User: The target is a DUF2867 domain-containing protein from Cyclobacteriaceae.

Target sequence: MESGNEIREVMRFPFQGSREAVQAKLWRIGGESGWYFLTGLWKFRGLIDGMFGGVGFRQGRPHPKRLKVGDSLDFWRVREVDEKSGRLLLEAEMKLPGKVLLEWSLDADQLRQTITFLPKNKWGKAYWHLVLPIHKLIFWGMGRAIAKG

Starting minibinder: SEKKFKELLKKYPGNLGYIAKQVEDDEDEKILVKLVHKKLAKLLDFKSLEELEEADKSGDFEEIGKRVMKLEKKIEKDEDGEEAKKFLNSLMNF

This is the structural model for those sequences.
């Protein structure tokens, strides 16, 4: 485990709907529901799919509400899911100079959202730091929208 | 060097991934990050790079988001905004 080399951002969003509504909204993420942030921003991730090697990459998700380990949610892969705790861990499956993990868990009164980057090399680290302020905005908007339920 | 990255940013404003590949050490990273974030701060009408950094560290993303939306509207109206659009788009991708 390379936890000492990771760059981690944690955000917390008090629930603005019921815990159940927030979890239901989280469970629908991706595919036709989208990613719950500023309109159009995920279009730029579609351009990143071209960098993944082109044809053969499928967008969408296999089921609109159910999550299983191994499911594809657009360019993300479900790595861990626990419906009782409301925990969901995704790994990005696009060409990046490192590994990107996106995790949510539902605490008693808030949604905890964690983005972790594990750089592959020094240019990956530089790239992440270059884009980080804008990406933090994107993830902030997403988590805020999820927490509304 | 700083001159190297300034030239790369002028030539490839929409390809920060390519420019990042030219980073060889921590000093290069510091220089490039500072240059890119200074450009972003100016485009977003922050008074300084430090003001942008404070907003980022404090978690005041409402203000940053408001400024990004203003910039996008300005770019749509301004025929000279294509370079700024490419730069902003490059920051929004992984």
């Amino acid at each position: 485990m390379e936890s000492g080399n990771e760059i981690r951002e944690v955000m917390r969003f008090p629930f603005q709907g019921s815990r159940e509504a927030v979890q239901a909204k989280l469970w629908r993420i991706g595919g036709e529901s989208g990613w719950y942030f500023l309109t159009g921003l995920w279009k730029f991730r579609g351009l990143i799919d071209g960098m993944f090697g082109g044809v053969g990459f499928r967008q969408g998700r296999p089921h609109p509400k159910r999550l299983k380990v191994g499911d594809s949610l657009d360019f993300w892969r479900v790595r861990e899911v626990d419906e009782k705790s409301g925990r969901l861990l995704l790994e990005a499956e696009m060409k990046l100079p490192g590994k990107v993990l996106l995790e949510w868990s539902l605490d008693a009164d808030q949604l905890r959202q964690t983005i972790t980057f594990l750089p592959k090399n020094k240019w990956g680290k530089a790239y992440w730091h270059l884009v980080l302020p804008i990406h933090k905005l994107i993830f902030w908007g997403m988590g805020r929208a999820i927490a509304k339920g | 060097s700083e001159k190297k990255f300034k030239e790369l940013l002028k030539k490839y404003p929409g390809n920060l991934g390519y420019i990042a590949k030219q980073v060889e050490d921590d000093e290069d990273e510091k220089i490039l990050v500072k240059l890119v974030h200074k450009k972003l701060a100016k485009l977003l009408d922050f008074k300084s790079l430090e003001e942008l950094e404070e907003a980022d560290k404090s978690g005041d993303f409402e203000e940053i988001g408001k400024r990004v939306m203003k910039l996008e509207k300005k770019i749509e109206k301004d025929e000279d905004g294509e370079e700024a659009k490419k730069f902003l788009n490059s920051l929004m991708n992984f």

Expert: All structures and binding outcomes here are computed predictions, not measurements.

User: Binder G17 grazes target W123 and Y127, while M92 rests on target L41, F44 and I134 and makes a backbone hydrogen bond to H135. Would G17M with M92F tighten or loosen the grip?

Expert: Tighten it, the model predicts, making this variant the current lead. M17 packs against target W123 and Y127, and F92 against I48, I134 and I138. Methionine plausibly covers aromatic surface that glycine cannot reach, though either substitution could be responsible.

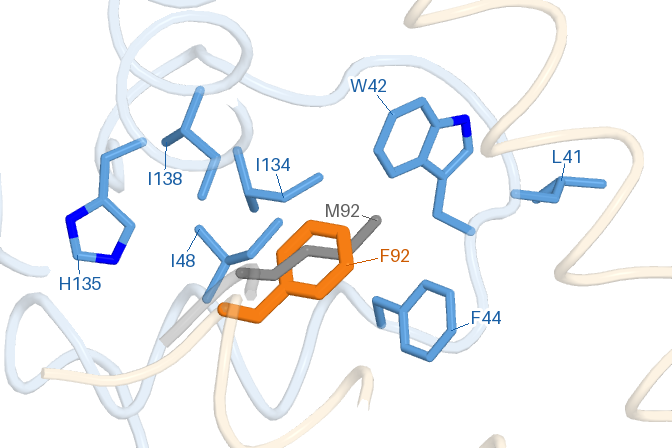
M92F near target F44, I48, I134 and I138, with the old side chain gray, the new one orange and target residues blue. Only one of the repeated predictions is pictured each time, with dashes for its possible hydrogen bonds; the text follows the consensus of the predictions, so the two can differ.

User: Binder D56 forms a salt bridge with target K136, and L91 contacts target V131, I134 and H135. Do D56L and L91E strengthen or weaken the complex?

Expert: They are predicted to weaken it greatly, leaving no reliable pose. Losing the salt bridge or pushing a charge against hydrophobic residues could each explain that.

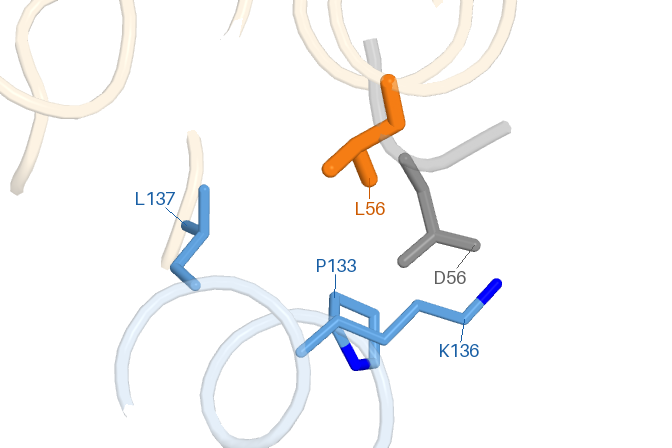
D56L beside target P133, K136 and L137.

User: Binder K21 lies on target W123, E29 pairs with target K125 and hydrogen-bonds to H129, and E62 pairs with target R144. Do K21Q, E29D and E62V impair binding?

Expert: Yes, predicted binding is severely impaired, with no convincing placement. Aspartate may be too short for its partners and valine cannot form a salt bridge, but neither is tested alone.

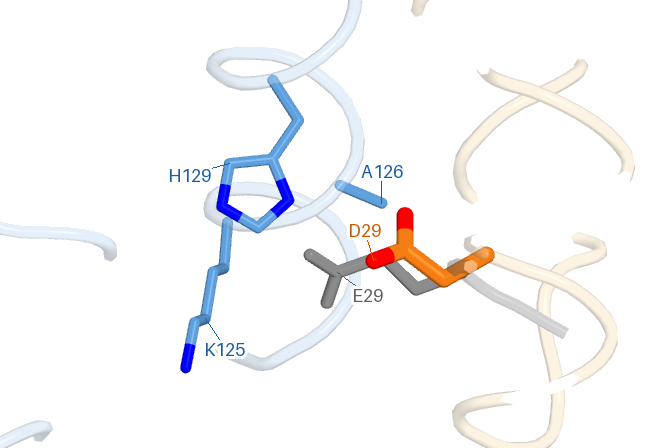
E29D beside target K125, A126 and H129.

User: Binder D26 pairs with target K125, N93 makes a backbone hydrogen bond to target Y127, and F94 nestles among target M51, M94, L96, W128 and H135. What are D26G, N93H and F94L likely to do to binding?

Expert: Likely diminish it sharply; the model finds no dependable arrangement. Leucine may underfill the pocket, and glycine gives up a charge pair, so the blame could be shared.

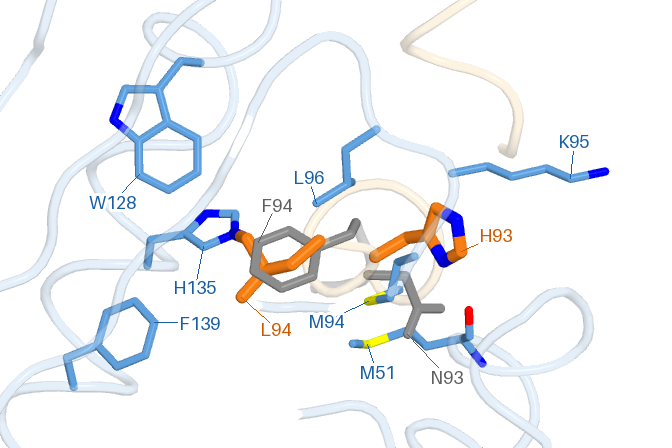
F94L and N93H near target M51, M94, L96, W128 and H135.

User: Binder G65 skims target L137, G81 has no steady contact, and F92 meets target I48, I134 and I138. Do G65H, G81L and F92I improve binding?

Expert: Yes, in the prediction, and this becomes the current lead. H65 packs against target L38 and L137, I92 touches L47 and makes a backbone hydrogen bond to H135, and L81 stays clear. Filling the space beside L137 may help, though its effect is not isolated.

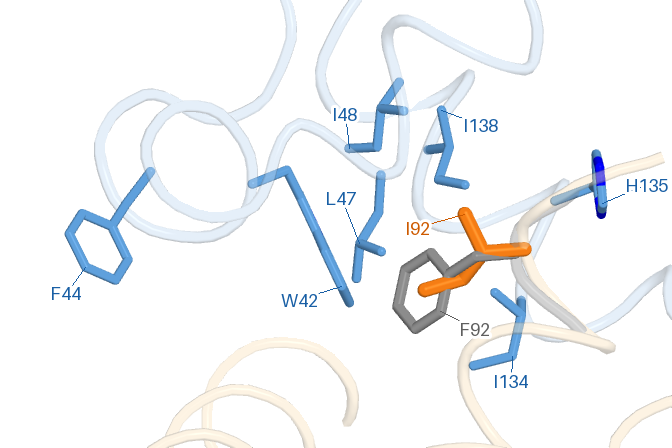
F92I near target L47, I48, I134, H135 and I138.

User: Binder K11 and E83 lack steady contacts, while I92 touches target L47 and H135. Would K11E, E83D and I92F tighten or loosen the grip?

Expert: Neither, likely, so the current lead stays. F92 spreads across target L41, F44, L47, I48, I134 and I138 but loses the backbone bond, perhaps an even trade. E11 and D83 remain off the interface.

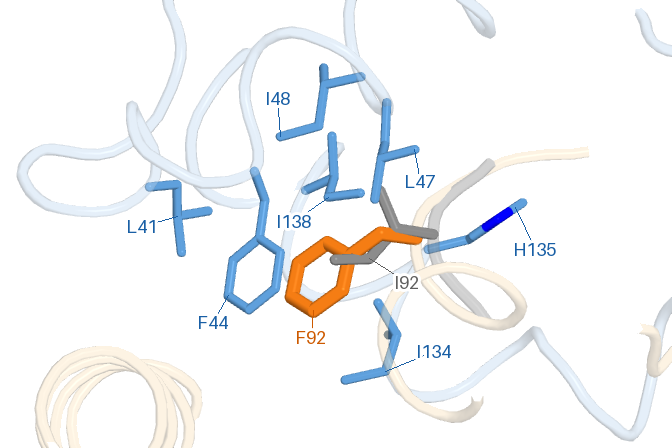
I92F near target L41, F44, L47, I48, I134 and I138.

User: Binder E72 leans on target L41, and K11 sits apart. Does K11E with E72M strengthen or weaken the complex?

Expert: It does neither in the model, and is not kept. M72 reaches target F44 as well as L41, while E11 makes no contact. This extra hydrophobic packing seems to add little.

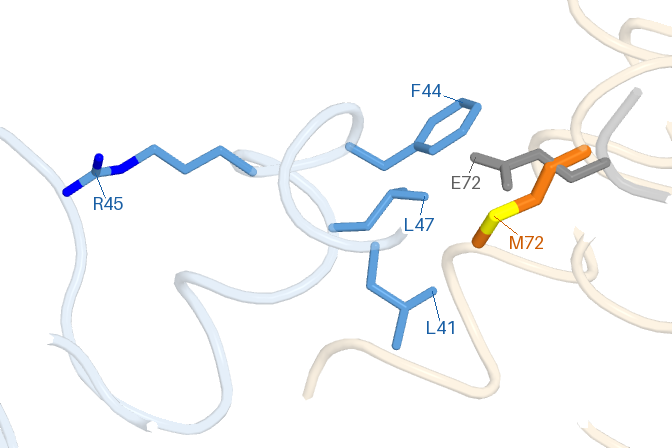
E72M near target L41, F44 and L47.

User: Binder E24 brushes target K122, and N89 rests on target L47. Do E24Q and N89E impair binding?

Expert: No; predicted binding is left intact, and the current lead is unchanged. Q24 still only brushes target K122, and E89 touches F44 and L47. Both positions may be exposed enough to tolerate a change of charge.

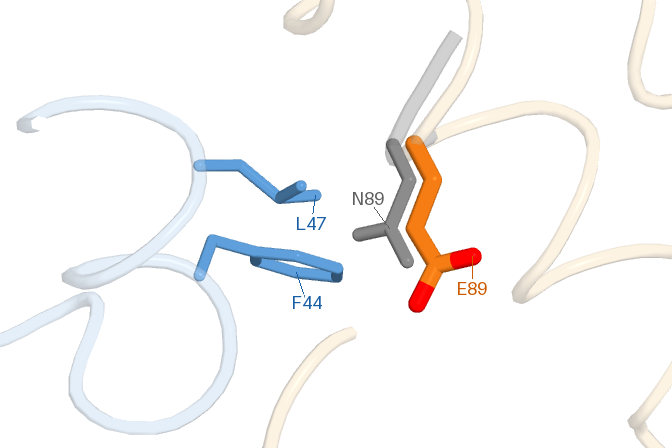
N89E beside target F44 and L47.

User: Binder K6 and S58 have no lasting contacts, and I92 has target L47 and H135. What are K6E, S58N and I92F likely to do?

Expert: Likely nothing, so they are dropped. F92 contacts target L41, L47, I134 and I138, while E6 and N58 stay clear. Again, the larger ring brings no apparent benefit.

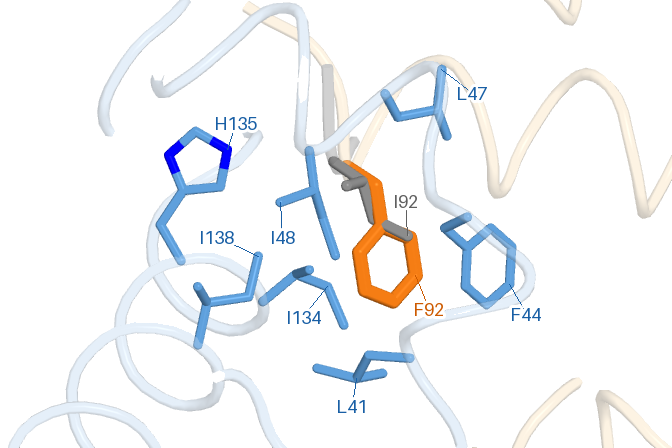
I92F near target L41, L47, I134 and I138.

User: Binder E29 engages target K125, A126 and H129, D56 pairs with target K136, and S58 is free. Do E29L, D56Y and S58N improve binding?

Expert: No, they make predicted binding worse. L29 keeps only target A126, Y56 packs on P133 and K136 and hydrogen-bonds to the P133 backbone, and N58 remains free. The salt bridges from binder positions 29 and 56 vanish, as does that from D26. Since S58N also appears in a neutral variant, lost charge pairing is the likelier cause.

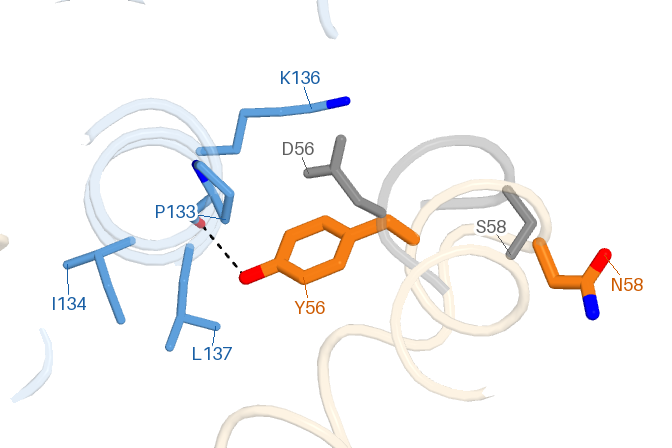
D56Y and S58N, with target P133, I134, K136 and L137.

User: Binder F46 makes no steady contact, and I92 meets target L47 and H135. Would F46Y with I92F tighten or loosen the grip?

Expert: Probably neither, and the current lead stands. Y46 stays off the target, while F92 covers target F44, L47, I48, I134 and I138. That patch appears to accept either side chain.

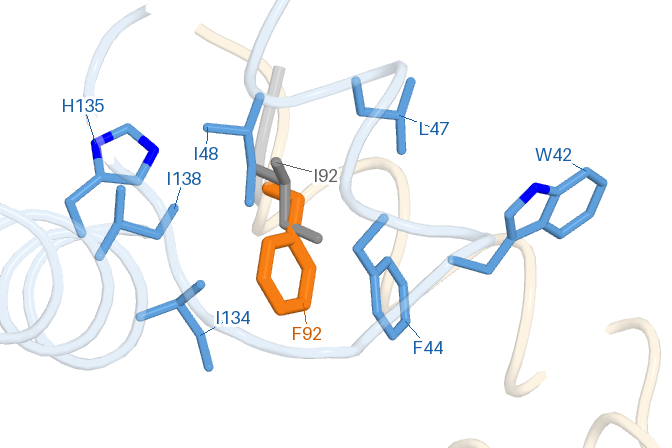
I92F near target F44, L47, I48, I134 and I138.

User: With binder E24 grazing target K122 and I92 against target L47 and H135, do E24K and I92F strengthen or weaken the complex?

Expert: Neither is predicted, so they are set aside. K24 barely reaches target K122, and F92 contacts F44, I134 and I138. Restoring phenylalanine repeatedly changes little, suggesting that the earlier gain owes more to G65H or G81L than to F92I.

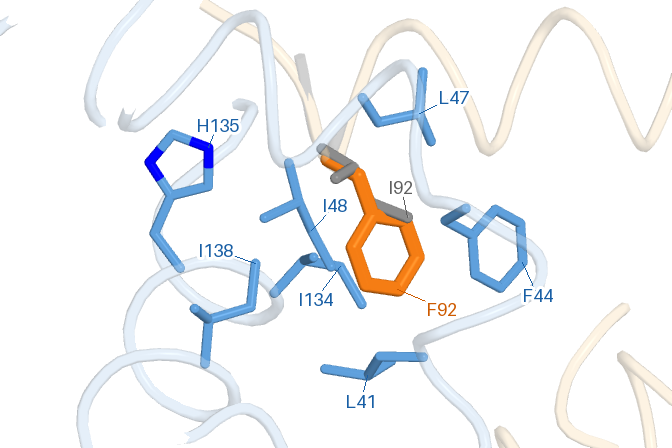
I92F near target F44, I134 and I138.

User: Binder D25 skims target K122, L40 packs against target I134, and S90 skims target Y127 and V131. Do D25L, L40F and S90N impair binding?

Expert: Yes, predicted binding suffers badly, and no trustworthy pose emerges. A rigid ring at position 40 might crowd target I134, but the other substitutions cannot be excluded.

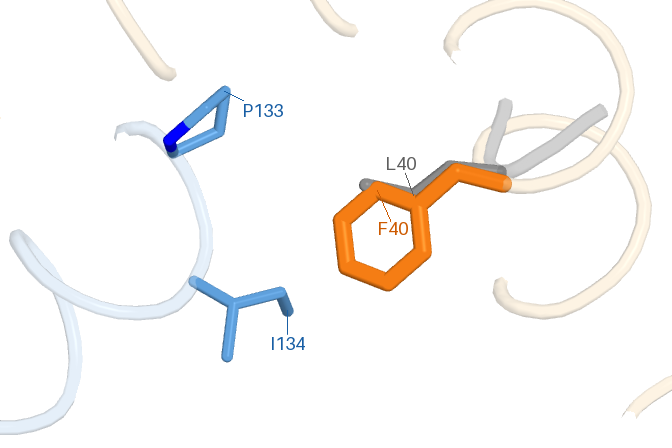
L40F beside target P133 and I134, with the variant laid onto the earlier design's pose.

User: Binder L16 lightly touches target Y127 and L130, and I92 contacts target L47 and H135. What are L16F and I92K likely to do?

Expert: Likely very little, so neither carries forward. F16 packs against target Y127 and L130. K92 lies along target W42 and I138 and keeps the backbone bond to H135, perhaps because its hydrocarbon stem can pack while its charge stays exposed.

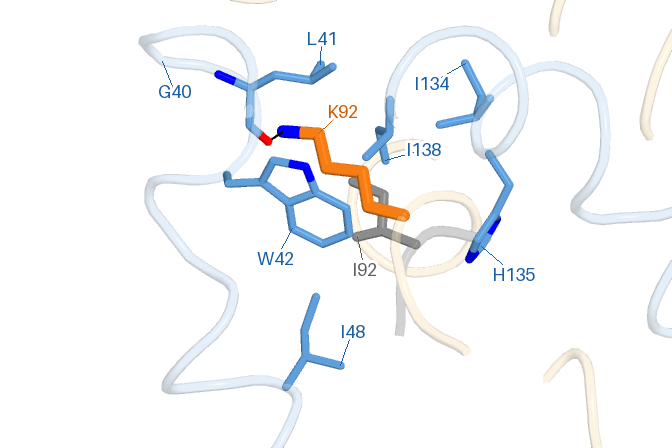
I92K near target W42, H135 and I138.

User: Binder L40 sits on target I134, and I64 just reaches target L137. Do L40M and I64L improve binding?

Expert: No, the prediction is roughly neutral, and the current lead holds. M40 keeps target I134 and L64 packs against L137, as might be expected of conservative hydrophobic swaps.

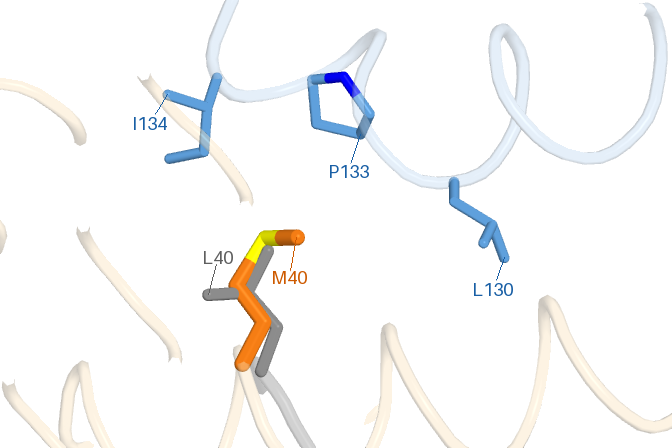
L40M near target L130, P133 and I134.

User: Which design is best overall, and what does this target want?

Expert: The best carries G17M, G65H, G81L and M92I, with a confident modelled interface and far better predicted binding than the start.

Final sequence: SEKKFKELLKKYPGNLMYIAKQVEDDEDEKILVKLVHKKLAKLLDFKSLEELEEADKSGDFEEIHKRVMKLEKKIEKDEDLEEAKKFLNSLINF

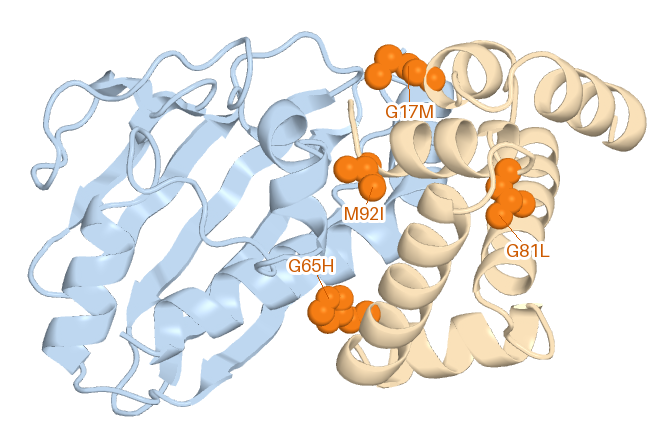
The final complex, with the target pale blue, the binder pale orange and side chains that differ from the start as orange spheres.

The predictions favor hydrophobic packing flanked by charge pairs. Binder L32, V33, V36, L40, F61, V68 and L91 cover the target stretch from L130 to W140, H37 hydrogen-bonds to its backbone, and aromatic F94 fills the pocket by target W128. Acidic D26 and E29 pair with target K125, D56 with K136, and E62 with R144.

They also favor side chains that reach the target at binder positions 17 and 65, such as methionine and histidine, while position 92 tolerates isoleucine, phenylalanine or lysine. They argue against removing those acids, charging position 91, shrinking F94 or placing a ring at position 40, although each warning comes from combined substitutions.